# Fitting a minibinder to the edge of a pentapeptide repeat protein

A phenylalanine flanked by two lysines sits in the middle of this site, on a strand near the C-terminus of a pentapeptide repeat-containing protein from Clostridiaceae. Our binder is an 81-residue miniprotein.

Target sequence: MTQTQKNTQIFKYNKAEKRNKNFMYMDFRRGNCYNCDFSCSNFSYASFRGAHFKSCDFFECKFDSTEFIGSNLKKSKFKKSKFKNVIFEGVNLSLI

Starting binder: RFTLRIDEDSPEEFEKRAEKIKEKIEKGEKPSGNDIMFLATLKMLEGSPVVSERLGEEAEELLSLFSDEELEEFEAEAAAQ

Folding the sequences together gives this model.
């Protein structure tokens, strides 16, 4: 539980398919993913702080109390995703 | 610098920001960098309840005022500041 922070170093993927996954409470800090498909996954209570998830597809994902502070989400898509209690601060959302 | 609360159960910030941008456009004013980031967020969240149910057609109306290319140009201009 308190040691989930040690999982951040395993989230480095390129073009990976991670659909329909339960990522609740996951620690993605300092993760680096490019062009991955996370569609239909649950990221509630996870942390993306300082992570790079560029050109990733989060179609129909769930984000309840997910931490995005300082993350790079450039060119990522969140179409039809559900959001509760989320704050975008210091997030790179650039479409280019 | 840019901050935005995203909560489909408490959409007030989304509604206020959308209305202010609409008023700016009606007065002939150009959107600010923060306005552009908000519009980009609306586009990223297409189909999400906070956009589709809370703003509904207003979100589509706002986004229809700008092409994707125009939004990218505004974003690039803001980043060059």
């Amino acid at each position: 539980m308190t040691q989930t922070q040690k999982n951040t170093q395993i989230f480095k993927y390129n073009k990976a398919e991670k659909r329909n996954k339960n990522f609740m409470y996951m620690d993605f800090r300092r993760g680096n993913c490019y062009n991955c498909d996370f569609s239909c996954s649950n990221f509630s209570y996870a942390s993306f702080r300082g992570a790079h998830f560029k050109s990733c597809d989060f179609f129909e994902c769930k984000f309840d109390s997910t931490e995005f502070i300082g993350s790079n989400l450039k060119k990522s898509k969140f179409k039809k995703s559900k959001f509760k209690n989320v704050i975008f601060e210091g997030v790179n959302l650039s479409l280019i | 610098r840019f901050t935005l609360r995203i909560d489909e159960d408490s959409p007030e910030e989304f509604e206020k920001r959308a209305e202010k941008i609409k008023e700016k456009i009606e007065k002939g004013e150009k959107p600010s960098g923060n306005d552009i980031m908000f519009l980009a967020t609306l586009k990223m969240l297409e189909g999400s309840p906070v956009v589709s149910e809370r703003l509904g057609e207003e979100a589509e109306e706002l986004l229809s005022l700008f092409s994707d290319e125009e939004l990218e140009e505004f974003e690039a201009e803001a980043a060059a500041q």

All structures and binding changes here come from computational prediction, not from experiment.

That phenylalanine is the target's F83. At the start, the binder's strand pairs with target V86 and F88, its second helix lies against F78, F83, F88 and L93, and its fourth helix meets the target's tail, S94 to I96. Each round substitutes binder residues in the parent sequence, the best design so far.

## The loop after the strand and the helices beside it

Round 1 makes E8R+E72M. E8 shares a backbone hydrogen bond with target F83, and E72 rests against target I96. Predicted affinity goes down, and the model finds no reliable placement for the binder. An arginine near target K82 and K84 could be repelled, but the two substitutions cannot be separated.

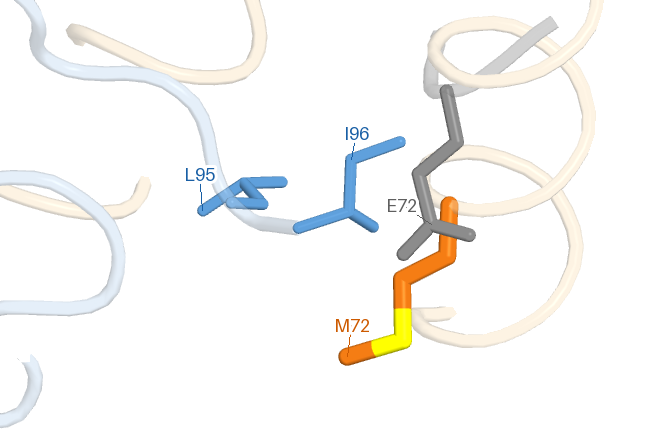
E72M near target L95 and I96, with the old side chain gray, the new one orange and target residues blue, as in all the close-ups. Throughout, dashed lines are the polar contacts of just the one model drawn; the description keeps to bonds found in a majority of the models.

Round 2 tries E75Y alone. The glutamate touches target S94 and hydrogen bonds to the backbone of L95. The interface is predicted to become weaker, again without a trustworthy pose. A bulky ring may be hard to fit against the tail here.

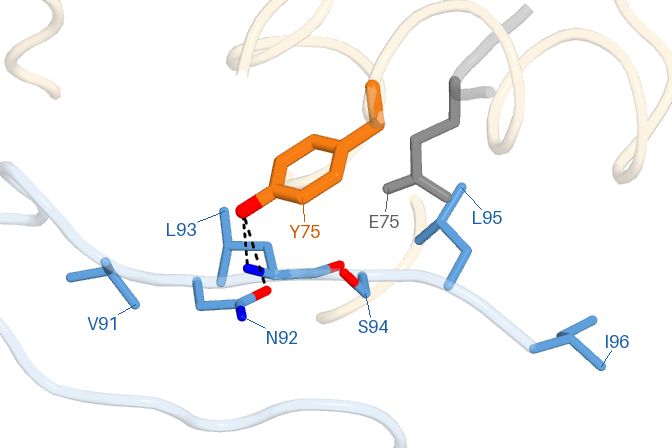
E75Y beside the target stretch from V91 to I96.

Round 3 combines K27S+M44Q+E75A. K27 has no lasting contact, E75 meets the tail, and M44 lies on target F78 and L93 with a backbone hydrogen bond to F78. The prediction is a far less potent binder. No dependable complex emerges, so we cannot tell which substitution is responsible.

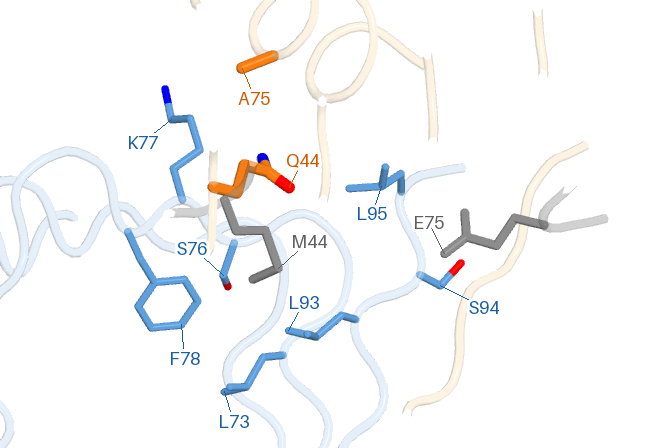
M44Q and E75A, with target L73, F78, L93, S94 and L95.

Round 4 brings E8D+M37N+E46L. E8 and E46 make backbone hydrogen bonds to target F83 and K80 respectively, while M37 leans on L93. Computed affinity falls sharply, and the pose is uncertain. Putting a polar asparagine against a leucine is one possible cost among the three changes.

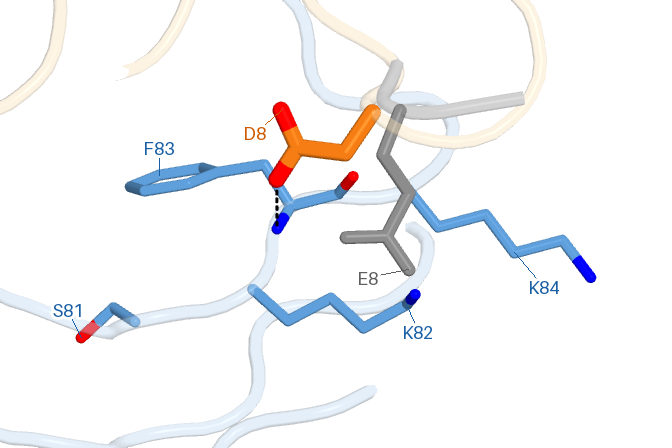
E8D next to target S81, K82, F83 and K84.

## The second helix and the phenylalanines

Round 5 makes M44I+P49K+R54E. M44 covers target F78 and L93, P49 touches K82, and R54 has no regular partner. The modelled interface becomes stronger, and this is the new parent sequence.

I44 adds target L73 to its neighbors, though the backbone bond to F78 goes. K49 keeps the K82 contact and forms a backbone hydrogen bond with S81, plausibly because lysine has the amide hydrogen that proline lacks. E54 stays off the target. Elsewhere, binder L45 reaches F78 and M37 leaves L93. The credit belongs to the set.

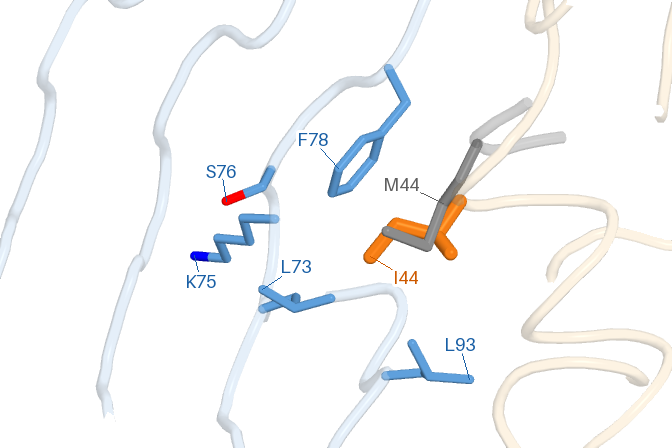
M44I among target L73, K75, S76, F78 and L93.

Round 6 tests L45V, at a leucine that spans target F78, F83 and F88. The variant is expected to bind less well. Valine keeps F83 and F88 but loses F78, and binder D7 and E8 also shed contacts. The shorter branch probably cannot bridge all three rings.

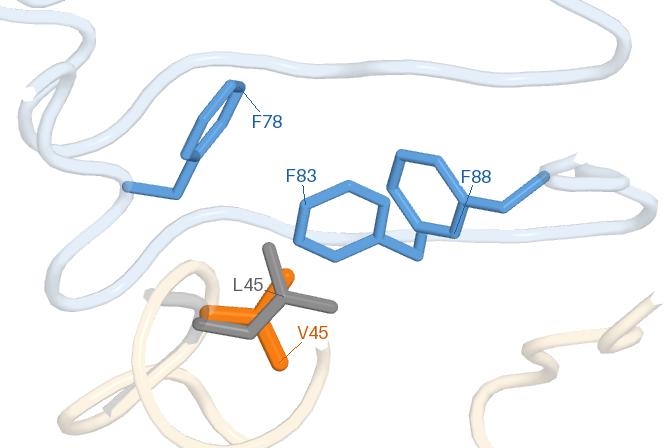
L45V against target F78, F83 and F88.

## The flanks of the site and the target's tail

Round 7 pairs E8I+E75H. In this parent, E8 lies along target K82 to K84 and hydrogen bonds to the F83 backbone, while E75 bonds to the backbones of S94 and L95. Predicted affinity drops steeply, with no convincing pose. Both carboxylates go at once, and histidine may crowd the tail as tyrosine seemed to, but neither effect is isolated.

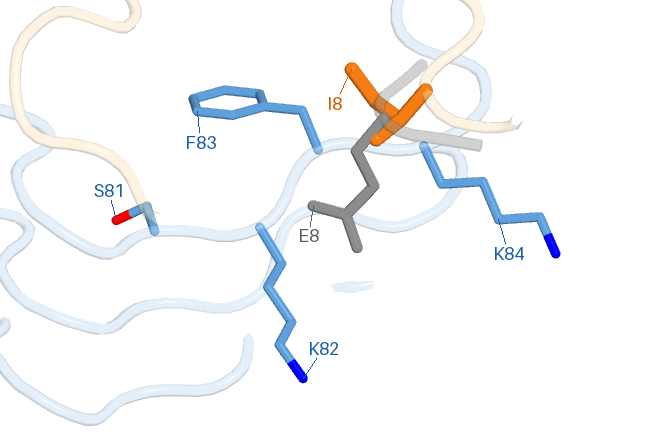
E8I beside target S81 through K84.

Round 8 makes E58L+E75A. E58 has no persistent target contact, and E75 still holds the backbones of target S94 and L95. The interface is predicted to become much stronger, and both substitutions are carried forward.

A75 only grazes L95, and L58 stays away from the target. Binder M37 now reaches L95, K49 settles against S81 and V50 meets F83, while E8 loses its bonds to F83. A small residue at 75 may let the binder seat differently, but L58 could matter too. E75A was also part of the loss in round 3, so its value may depend on the surrounding sequence.

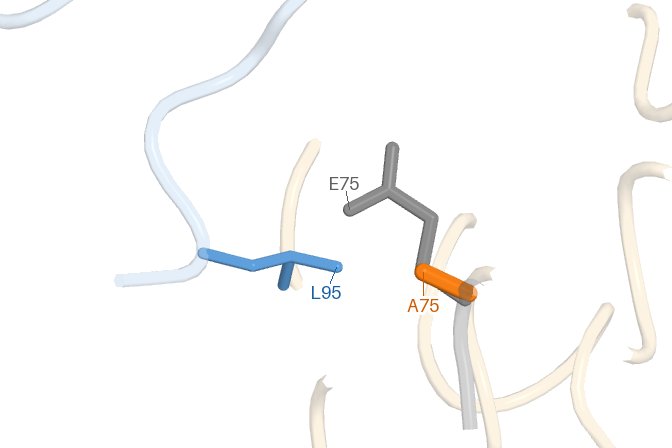
E75A near target L95, with the old binder laid onto the new pose.

Round 9 tries L71Y, where the leucine just brushes target L95. The model makes this a far less potent binder. Y71 lies against S94 and L95 and hydrogen bonds to the L93 backbone, but the whole pose shifts, and binder I6, E8 and M37 lose their contacts with F83, K84 and L95 respectively. The ring seems to gain its own contacts at the expense of the wider fit.

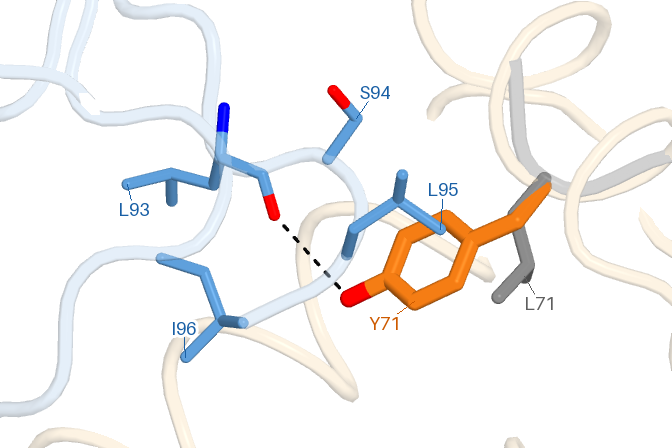
L71Y with target L93 through I96, the old binder laid onto the new pose.

## The periphery and the loop along the target's lysines

Round 10 is K30R, at a loop position with no stable target contact. Predicted affinity goes up, and R30 joins the parent sequence. The arginine makes no lasting contact either. Binder R1 gains a salt bridge with target E89, while M37 and A40 leave L95. Any effect is presumably indirect, and the contacts do not explain how it arises.

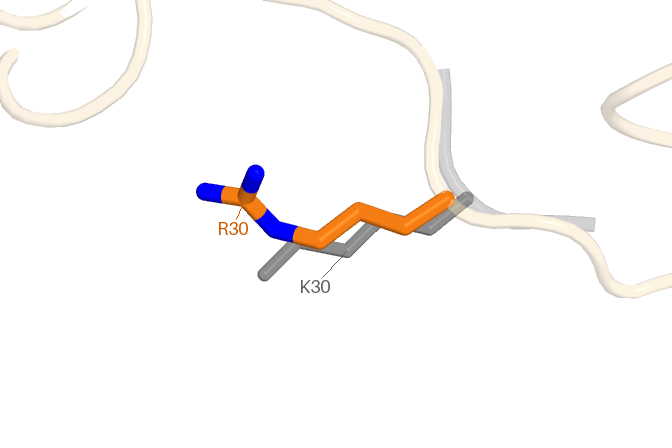
K30R, with no target residue close enough to be drawn.

Round 11 makes E46K+D68T. E46 by now only skims target K79, and D68 touches I96. The modelled interface is neither stronger nor weaker, so the parent stays. K46 skims K79 just as lightly, T68 loses I96, and binder A40 regains L95. Neither original side chain appears essential, although opposing effects could cancel.

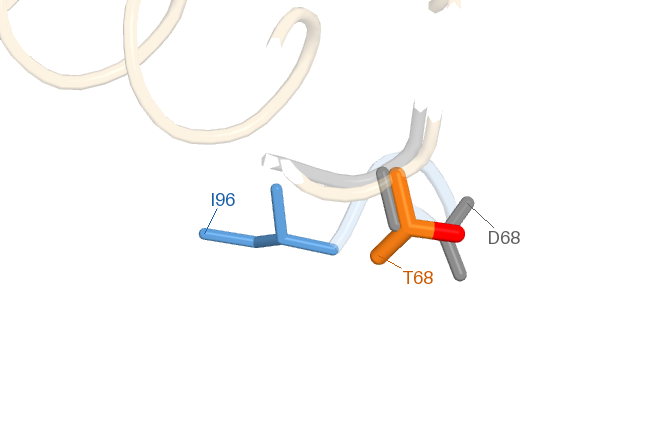
D68T near target I96.

Round 12 brings D7F+I44V. D7 lies against target K84 and hydrogen bonds to the N85 backbone, and I44 covers L73, F78 and L93. Binding is expected to be much poorer. F7 hardly reaches K84 or N85. V44 keeps its three partners, but binder T41 loses F88, L45 loses F78 and T3 loses E89. Both the missing aspartate bond and looser helix packing could contribute.

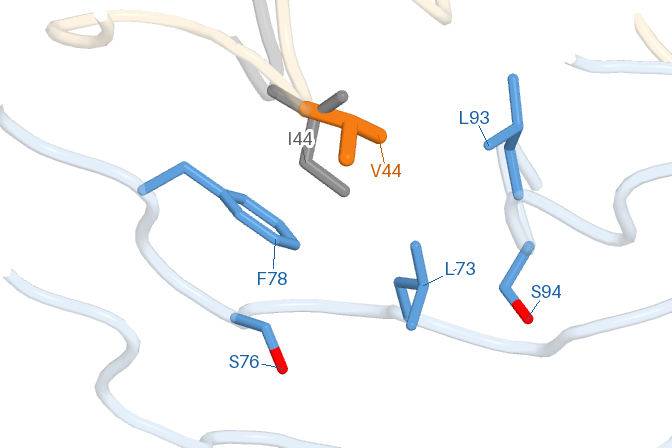
I44V among target L73, S76, F78, L93 and S94.

Round 13 tests E46D, shortening the glutamate that grazes target K79. Computed affinity is about level, and the parent is retained. D46 makes only glancing contact with F78 and K79. Together with the lysine in round 11, this suggests that charge matters little at 46 in this pose.

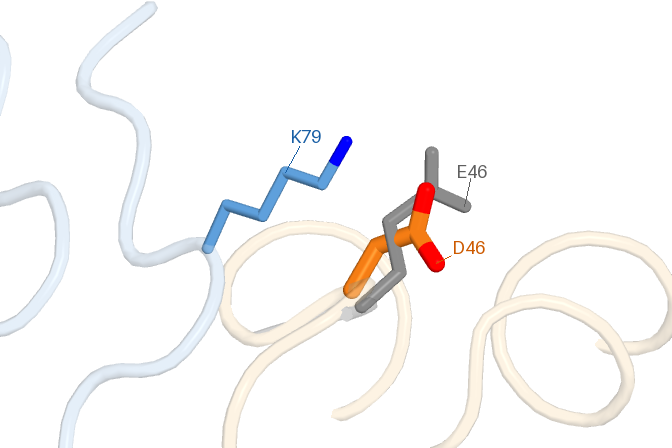
E46D beside target K79.

## The strand and the hydrophobic center

Round 14 combines F2H+L45A+K49R. F2 lightly touches target F88 to G90, L45 spans the three phenylalanines, and K49 lies along S81 and K82 with its backbone bond to S81. The interface is predicted to become far weaker, and no pose can be trusted. L45A is a reasonable suspect, since even valine costs something there, but it is not tested alone.

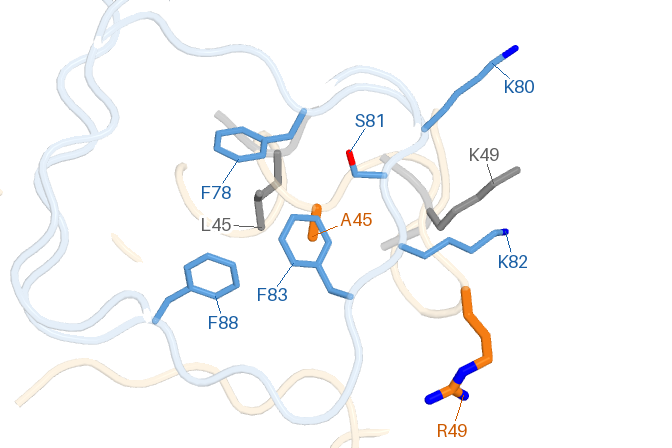
L45A and K49R, with target F78, K80 through F83, and F88.

Round 15 makes I6L+K43E+A79K. I6 sits against target F83, V86 and F88, with backbone bonds to N85 and V86. Binder K43 just reaches target S94, and binder A79 has no regular contact. The prediction is a less potent binder. L6 preserves all of isoleucine's contacts, while neither E43 nor the new lysine engages the target. Leucine's lower strand preference might matter, but the contacts leave the loss unexplained.

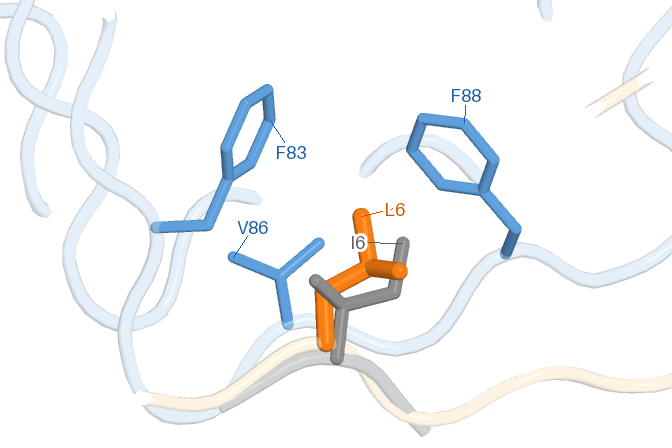
I6L against target F83, V86 and F88.

Round 16 tries L4G, at a residue whose backbone pairs with target F88. Predicted affinity falls a long way. G4 loses that hydrogen bond and only brushes V86 to F88, and binder D7 lets go of K84 and N85. Glycine's flexibility probably loosens the strand, so even a backbone contact can depend on the side chain.

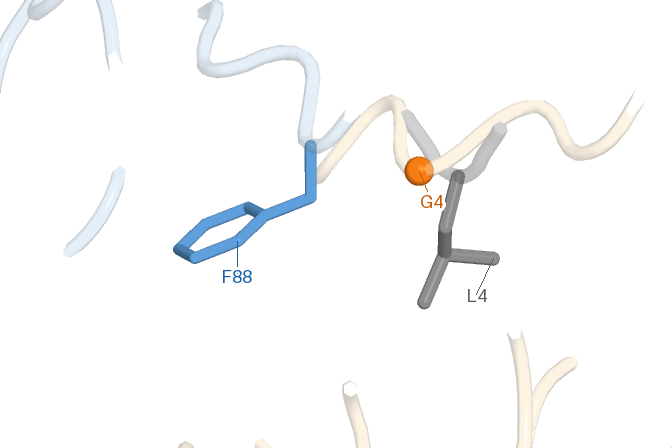
L4G opposite target F88.

## The end of the second helix and the loop beyond

Round 17 makes I44Q, replacing the isoleucine on target L73, F78 and L93. The modelled interface becomes stronger, and Q44 enters the parent sequence.

Glutamine still lies against F78 and L93, and it adds hydrogen bonds to the backbones of L73, S76 and S94, as well as to the S94 side chain. Its methylenes apparently serve the greasy part of this pocket while its amide satisfies the polar rim. Glutamine was also present in the loss of round 3, but with other substitutions and a different parent. Here it is tested alone.

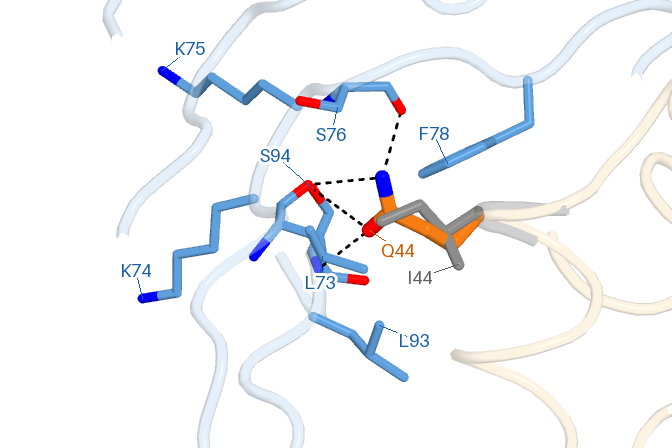
I44Q among target L73, S76, F78, L93 and S94.

Round 18 tests S48Q. The serine is tucked against target F78 and F83. The variant is expected to bind far less well, and the model cannot place it with confidence. There may simply be no room for a longer side chain.

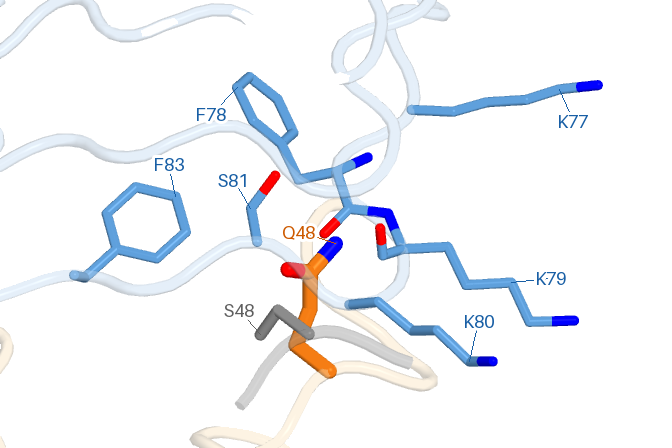
S48Q near target F78 through S81, and F83.

Round 19 puts S48L at that same serine beside target F78 and F83. Computed affinity drops steeply, with no reliable pose. Since polar and hydrophobic replacements both cost so much, size is the likelier problem.

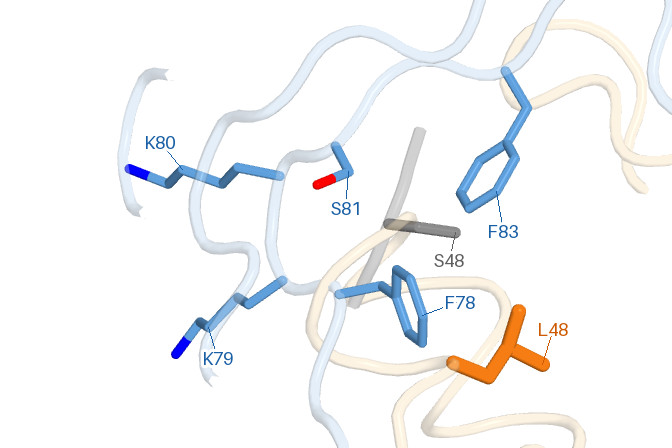
S48L near target F78 and F83, with the variant laid onto the earlier design's pose.

## What this target asks of a binder

The best design is that of round 17, which differs from the start by K30R+M44Q+P49K+R54E+E58L+E75A. It has a confidently modelled interface and is predicted to bind far better than the starting sequence.

Final binder: RFTLRIDEDSPEEFEKRAEKIKEKIEKGERPSGNDIMFLATLKQLEGSKVVSEELGELAEELLSLFSDEELEEFAAEAAAQ

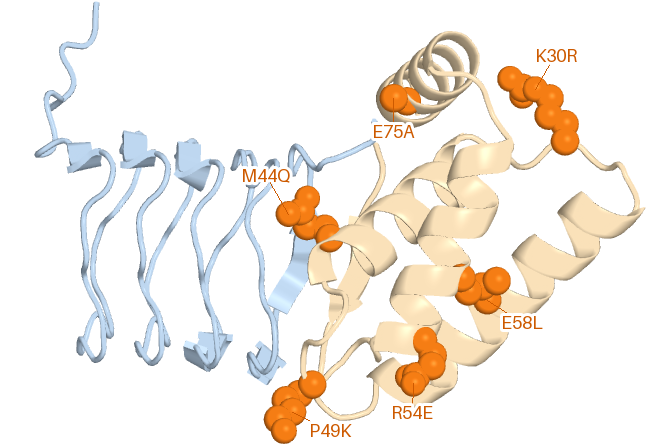
The final complex, with the target pale blue, the binder pale orange and side chains that differ from the start as orange spheres.

The predictions favor a firm binder strand paired with target N85 to F88, with leucine rather than glycine at 4. The retained I6 covers F83, V86 and F88, and D7 bonds to the N85 backbone. On the second helix, they favor a full-length leucine at 45 across target F78, F83 and F88, and a glutamine at 44 that combines packing with hydrogen bonds.

In the following loop, they favor the small serine at 48. Lysine at 49, which pairs with the backbone of target S81, and alanine at 75 belong to improved designs, though neither is tested alone. Binder 46 appears tolerant of either charge, and R30 helps for reasons the contacts do not show.

The changes to avoid, on these predictions, are larger side chains at 48, smaller ones at 45, and aromatic rings at 71 or 75 against the target's tail. Every variant that replaces E8 also fares worse, but always alongside other substitutions, so that warning is less certain.